Edits to a nanobody against extracellular metalloproteinase 3 from Beauveria

Target, possibly a single domain of the protein: MVTQAPSTFKRTQTPFPPLTPTERAICKSYGGWTNFMASMGLKPWDQEDADEGKAIIASFAHDKEEEDKAKQNK

Starting nanobody, numbered sequentially like the target: QVQLVESGGGSVQAGGSLRLSCAASGRTDSISVVAWFRQAPGKERENVAVINVKKGGTYYAESVKGRFTISRDNAKNTVYLQMNSLKPEDTAVYYCAARARDSGDYYYGPGFAYWGQGTQVTVSS

Co-folded model of the target and the binder:
């Protein structure tokens, strides 16, 4: 059983939606979530802006995932 | 409903310039983000540049940074991509895409719901 509580449980809220592995990789290429959001003129702490940022990165990831599936099935 | 129409594509020699336009019609006041993508034959579609037309933020892919400039003319509901110092590797079909948010409501759907039909850019050496 793994029950370790992290010693750094803090309420440092930068709300953002969960990212898929593909979305995380794309996000990293932009320099991380906060840098991605800033580049899009969006506020990472604003839920509406975070949802918009997620929709943008999801569109990028969708195209990438479809391309990867086509390659793997070959 | 939003409709996007690209124009300005064509053939140019390496080192040359082109300016692409993405004209929007319909519910254009709901548009928040416009992006340019490109896809060369046999390659993945890639994001080239992004502009937040409400807040003014811009983003550029590393491969075009310093050479391409995205801008907007809100009076014409048009977003431009100024492409300078073009290289043969810039040859692709260029698409504009838009995300629209209702000013009174959130829309939680695919990131870019509206796409143009594309315009061909060919850069010869």
């Amino acid at each position: 059983m793994v029950t370790q509580a992290p010693s750094t449980f803090k309420r440092t809220q930068t709300p953002f939606p969960p990212l898929t592995p593909t979305e995380r990789a794309i996000c990293k290429s932009y320099g991380g979530w906060t840098n991605f959001m800033a580049s899009m003129g969006l506020k990472p702490w604003d839920q509406e802006d975070a949802d918009e940022g997620k929709a943008i990165i999801a569109s990028f990831a969708h195209d990438k995932e479809e391309e990867d599936k086509a390659k793997q099935n070959k | 409903q939003v409709q996007l129409v690209e124009s300005g594509g064509g053939s140019v020699q390496a080192g040359g310039s082109l300016r692409l336009s993405c004209a929007a019609s319909g519910r254009t006041d709901s548009i928040s983000v416009v992006a340019w993508f490109r896809q060369a034959p046999g390659k993945e579609r890639e994001n080239v540049a992004v502009i937040n037309v409400k807040k003014g933020g811009t983003y550029y892919a590393e491969s075009v940074k310093g050479r391409f400039t995205i801008s907007r003319d809100n009076a014409k509901n048009t977003v431009y991509l100024q492409m300078n110092s073009l290289k043969p590797e810039d040859t692709a079909v260029y698409y504009c895409a838009a995300r629209a948010r209702d000013s009174g409501d959130y829309y939680y759907g695919p990131g870019f719901a509206y796409w143009g039909q594309g315009t061909q850019v060919t850069v010869s050496s």

All structures and effects come from computational prediction, and none has been confirmed by experiment.

The first mutant, Val33→Met/Tyr59→Trp/Arg99→Tyr, scores below the starting design. It places a bulky side chain in each of the three binding loops, CDR1, CDR2 and CDR3. Neither design has a reliably modelled position on the target, so contacts cannot explain the difference.

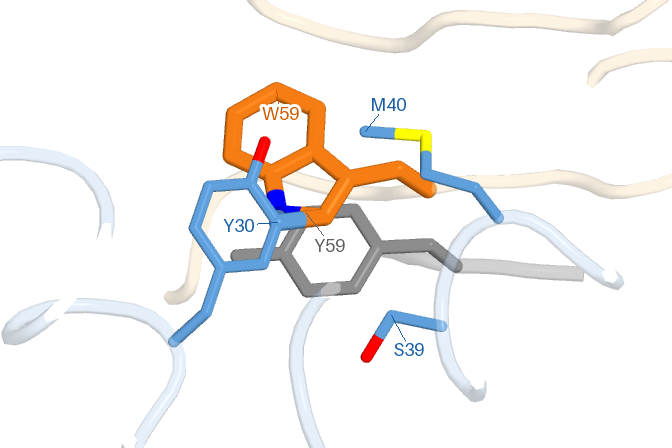
Tyr59→Trp near target Tyr30, Ser39 and Met40, with the old side chain gray, the new one orange and target residues blue. Only one of the repeated predictions is pictured each time, with dashes for its possible hydrogen bonds; the discussion ignores those that don't recur across predictions.

For Gly57→Val/Gly111→Thr, the predicted effect is negative. Branched residues replace flexible glycines in CDR2 and CDR3, which may restrict the loops, but the placement remains uncertain and the starting design is kept.

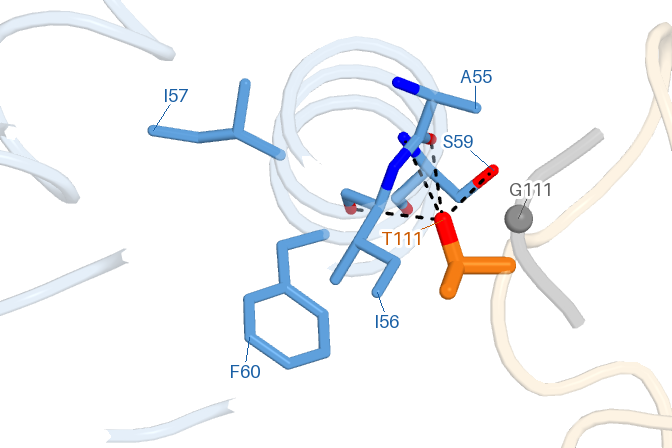
Gly111→Thr near target Ala55, Ile56, Ser59 and Phe60.

Phe112→Leu scores far above the starting design and becomes the current lead. With this single CDR3 edit, the nanobody settles into a well-defined position. Leu112 rests against target Phe60, and its backbone forms a hydrogen bond with target Asp63. Leucine is still hydrophobic but is smaller and more flexible, so it probably fits this helix face better than a rigid ring.

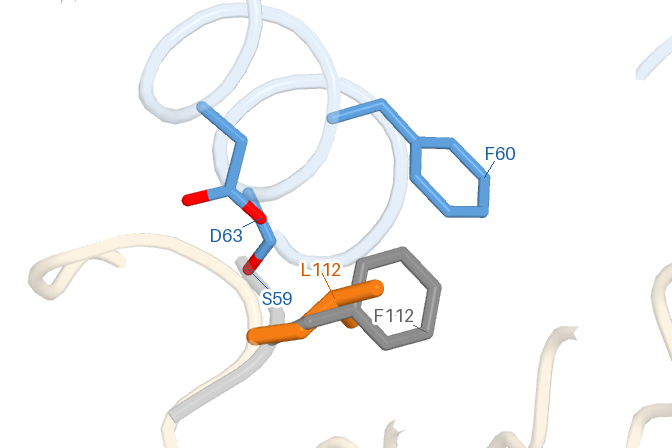
Phe112→Leu near target Ser59, Phe60 and Asp63, with the old binder overlaid on the new pose.

Thr58→Asn/Gly111→Leu scores below the current lead. Binder residue 58 keeps its backbone-to-backbone hydrogen bond with target Ser39. Gly111 only grazed the target, whereas Leu111 packs against target Ala55 and Ile56 and bonds to target Ser59 through its backbone. The nanobody shifts, and its Arg99 gains contacts with target Phe60 and Asp63. However, framework Phe37 leaves target Phe60, and framework Glu44 leaves target Lys64 and Lys71, losses that may outweigh the gains.

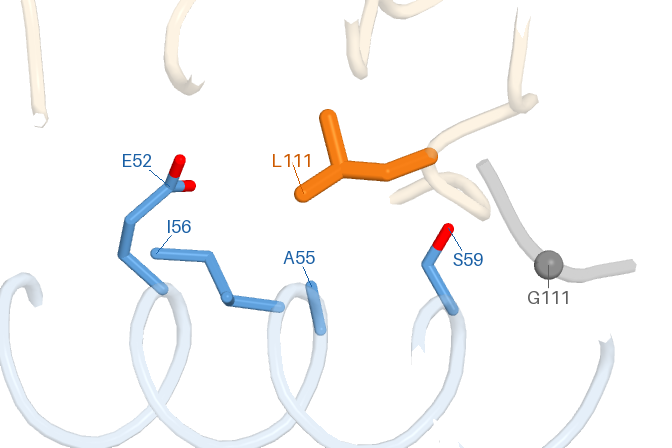
Gly111→Leu near target Glu52, Ala55, Ile56 and Ser59, with the old binder overlaid on the new pose.

The predicted effect of Lys55→Arg/Tyr59→Phe/Ala113→Gly is positive, and all three edits join the current lead. In CDR2, Arg55 retains the lysine's salt bridge with target Asp49 and its packing against target Gly41 and Leu42, and adds a hydrogen bond to the backbone of that glycine. Binder Phe59 lies against target Tyr30 as the tyrosine did, while residue 113 makes no lasting contact in either form. Binder Ala35 and Trp115 now reach target Phe60 and Asp63, respectively. The credit cannot be assigned to any one edit.

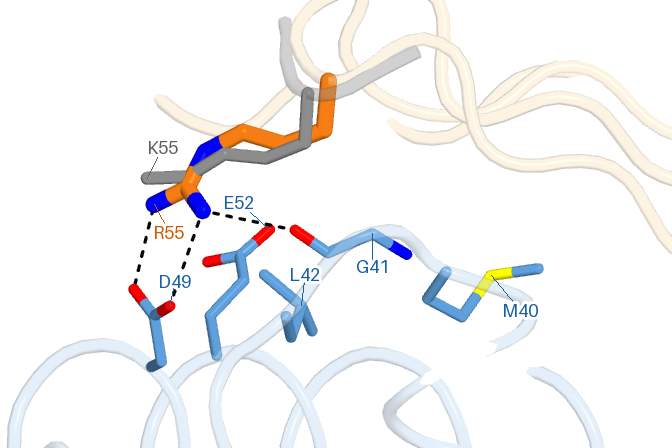
Lys55→Arg near target Gly41, Leu42, Asp49 and Glu52.

Asp105→Tyr scores level with the current lead and is not kept. Neither side chain at this CDR3 position engages the target steadily, which probably explains why exchanging a charge for a ring matters so little.

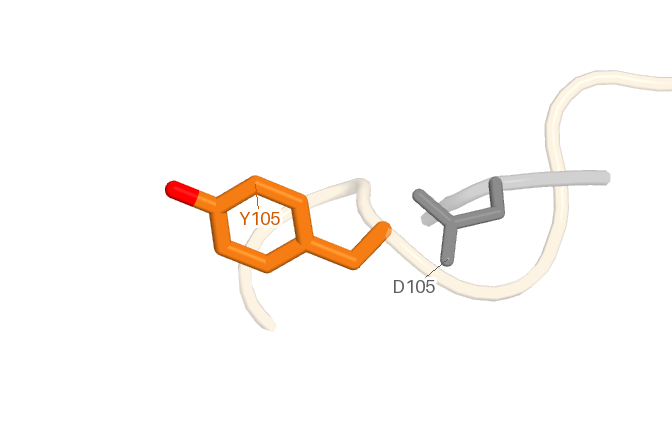
Asp105→Tyr, with the old binder overlaid on the new pose and no target residue close enough to show.

Arg99→Leu/Pro110→Thr/Gly111→His has a large negative predicted effect. Arg99 formed a salt bridge with target Glu52, a hydrogen bond with target Ser59 and packing with target Ala55 and Ile56; leucine retains only the isoleucine contact. Binder His111 takes over from Pro110 against target His62, but the backbone hydrogen bonds from binder residues 111 and 112 to target Ser59 and Asp63 disappear. New contacts elsewhere do not appear to compensate for this weaker CDR3 network.

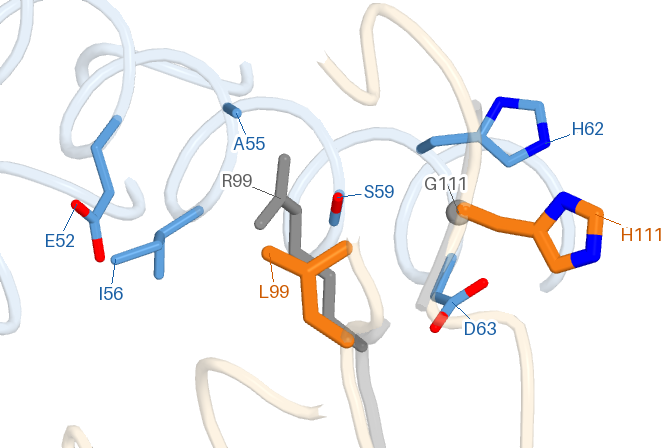
Arg99→Leu and Gly111→His near target Glu52, Ile56, Ser59 and His62.

Gly57→Leu/Phe59→Tyr/Leu112→Gly scores far below the current lead, and the nanobody can no longer be placed with confidence. Glycine at 112 removes the side chain that met target Ser59 and Phe60, a plausible cause. Leucine at 57 may also crowd target Ser39 to Gly41, which the glycine just brushed. Tyrosine at 59 was tolerated earlier and is a less likely cause.

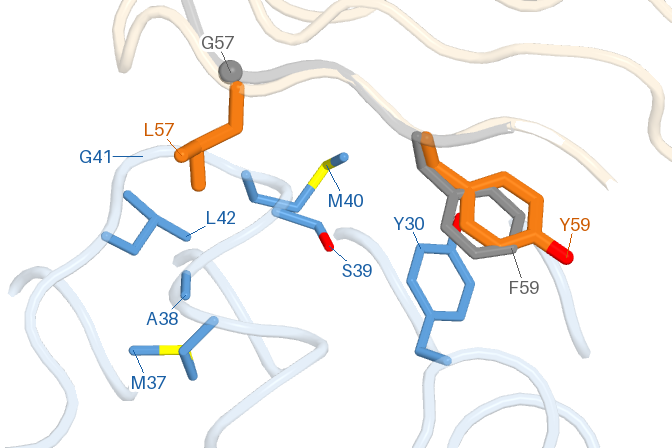
Phe59→Tyr and Gly57→Leu near target Tyr30, Ser39, Met40 and Gly41, overlaid on the earlier design's pose.

With Lys54→Arg/Ala100→Ser/Ser103→Asp, the predicted effect is neutral, and the current lead stands. None of the original residues has a stable target contact. In CDR2, Arg54 gains a salt bridge with target Glu52, while the two edited CDR3 positions stay out of the interface.

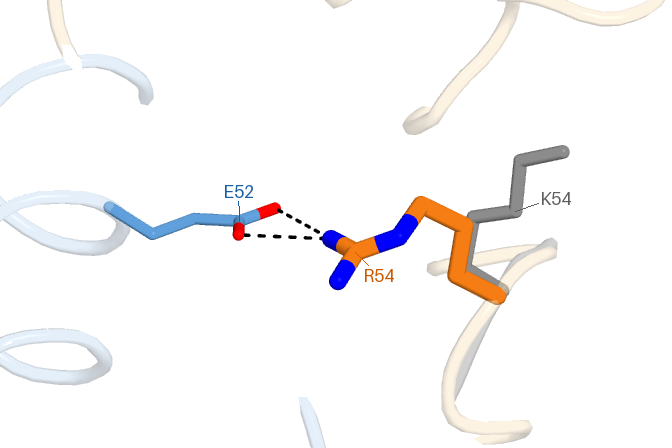
Lys54→Arg near target Glu52.

Lys54→Arg/Asp105→Tyr scores about the same as the current lead and is set aside. Binder Arg54 again reaches target Glu52, and Tyr105 again finds no partner. Because the tyrosine was neutral alone, the new salt bridge seems to add little, perhaps because binder Arg99 already pairs with that glutamate.

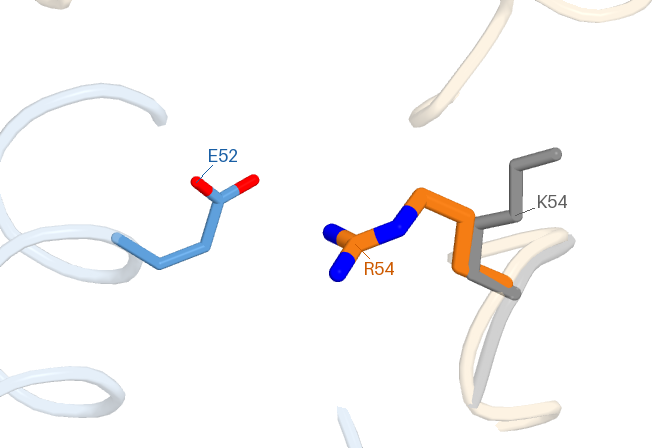
Lys54→Arg beside target Glu52.

For Arg55→Tyr/Phe59→Leu, the predicted effect is strongly negative. Tyr55 still lies against target Gly41 and Leu42, but loses the hydrogen bond to the glycine and the salt bridge with target Asp49. Binder Leu59 keeps target Tyr30 and also touches target Phe36, Ser39 and Met40, and the binder's Ser32 and Asn47 gain hydrogen bonds. The lost charge pair may matter more than these additions, although the leucine could share responsibility.

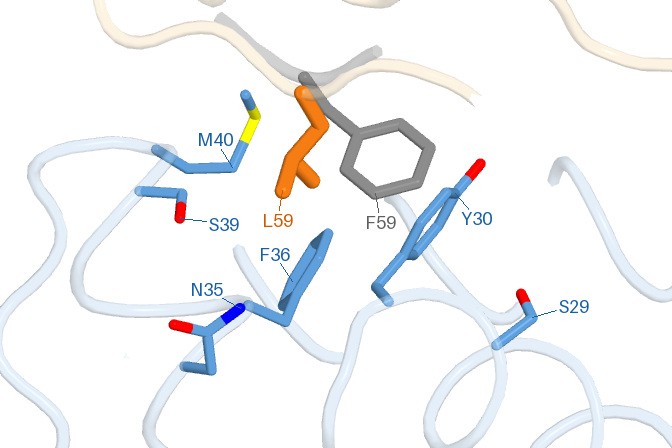
Phe59→Leu near target Tyr30, Phe36, Ser39 and Met40.

Leu112→Lys scores far below the current lead. The leucine packed against target Ser59 and Phe60 and bonded to target Asp63 through its backbone, whereas lysine holds no steady contact. Neighbouring binder Gly111 also loses its hydrogen bond to target Ser59. This single edit suggests that the site needs a nonpolar side chain, even with an acidic target residue nearby.

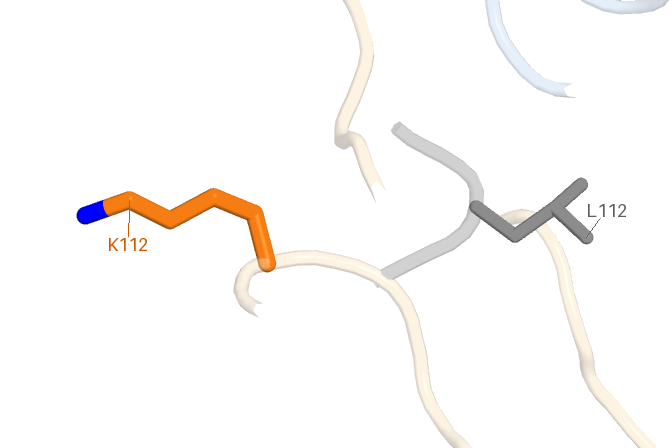
Leu112→Lys, with the old binder overlaid on the new pose and no target residue close enough to show.

Tyr108→Val/Gly109→Pro scores above the current lead and replaces it. Neither CDR3 position contacts the target steadily before or after, and binder Leu112 even gives up its packing against target Ser59. The contacts do not explain the gain. Proline may stiffen the loop in a useful shape, but its effect is not separated from that of valine.

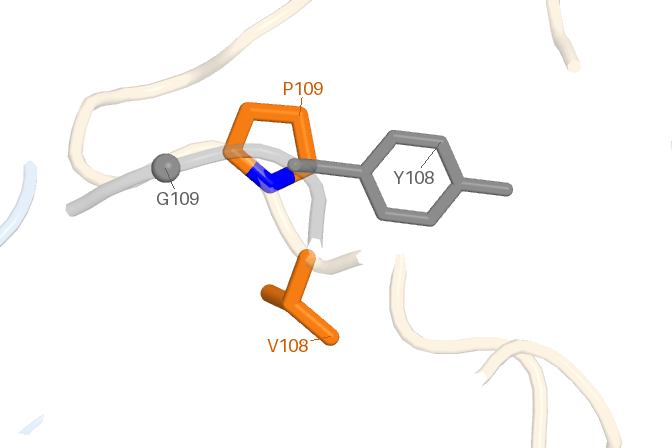
Tyr108→Val and Gly109→Pro, with no target residue close enough to show.

The predicted effect of Ala35→Gly/Gly111→Asp is large and negative, and no dependable model of the complex remains. The CDR1 edit removes a methyl group that touched target Phe60. The CDR3 edit puts a negative charge where glycine skimmed target Ser59, His62 and Asp63, so crowding or repulsion could also contribute.

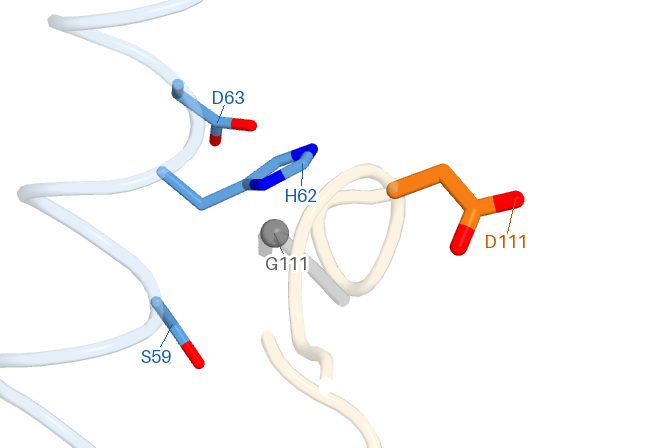
Gly111→Asp near target Ser59, His62 and Asp63, overlaid on the earlier design's pose.

Gly57→Val/Thr58→Val/Gly111→Lys scores well below the current lead, with the nanobody's position again unresolved. Both glycines lay close to the target and may leave little room for side chains. The CDR2 edits could also disturb the backbone pairing of binder Thr58 with target Ser39. Neither charge tried at 111 has accompanied a gain.

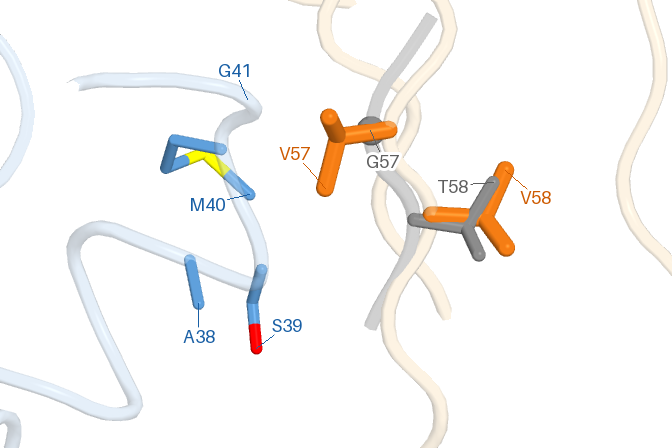
Gly57→Val and Thr58→Val near target Ser39, Met40 and Gly41, overlaid on the earlier design's pose.

Arg55→Trp/Gly57→Leu/Leu112→Ala has a strongly negative predicted effect and gives no trustworthy placement. Tryptophan cannot replace the arginine's salt bridge with target Asp49, leucine adds bulk beside target Ser39 to Gly41, and alanine offers less surface to target Phe60. Any of these could account for the drop.

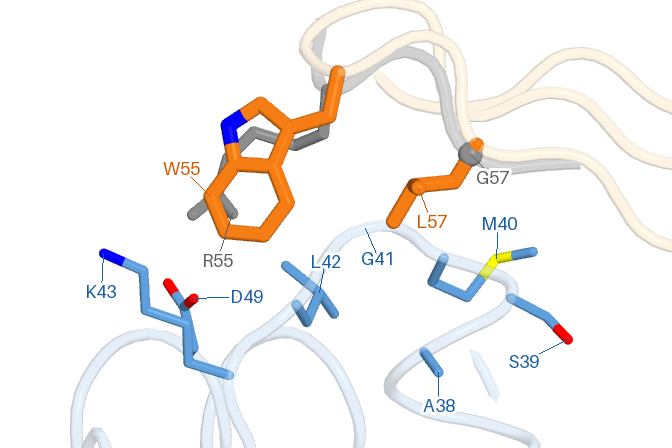
Arg55→Trp and Gly57→Leu near target Ser39, Gly41, Leu42 and Asp49, overlaid on the earlier design's pose.

Arg101→Gln/Gly111→Asn scores far below the current lead. In CDR3, Arg101 formed a salt bridge with target Glu52, which uncharged glutamine hardly reaches, and binder Arg99 loses its bridge to the same residue. Binder Arg55 picks up that glutamate and Asn111 packs against target His62, but these contacts seem to be poor substitutes.

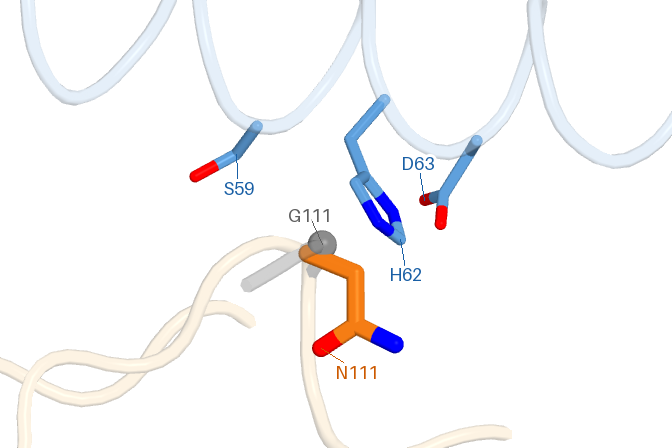
Gly111→Asn near target Ser59, His62 and Asp63.

The best design overall carries Lys55→Arg/Tyr59→Phe/Tyr108→Val/Gly109→Pro/Phe112→Leu/Ala113→Gly. It scores far above the start and has a confidently predicted interface.

Final sequence: QVQLVESGGGSVQAGGSLRLSCAASGRTDSISVVAWFRQAPGKERENVAVINVKRGGTFYAESVKGRFTISRDNAKNTVYLQMNSLKPEDTAVYYCAARARDSGDYYVPPGLGYWGQGTQVTVSS

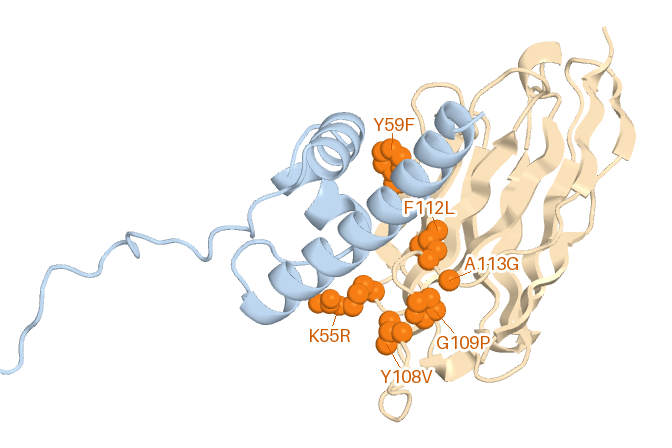
The final complex, with the target pale blue, the binder pale orange and side chains that differ from the start as orange spheres.

Against this target, the predictions favor a hydrophobic centre flanked by charge pairs. The clearest preference is for a medium-sized aliphatic residue at binder position 112, where leucine joins binder Ala35, Phe37 and Val50 around target Phe60. Positive side chains at binder positions 55, 99 and 101 suit target Asp49 and Glu52, while framework Glu44 and Arg45 pair with target Lys64 and Glu67. Binder Phe59 meets target Tyr30, Pro110 meets target His62, and the Thr58 backbone pairs with target Ser39.

The predictions disfavor phenylalanine or lysine at binder position 112. They also argue against removing the positive charges at 55, 99 and 101 or replacing the glycines at 57 and 111, although those edits were only tried in combination. Extra contacts alone do not ensure a better prediction, and a loop edit outside the interface can still matter.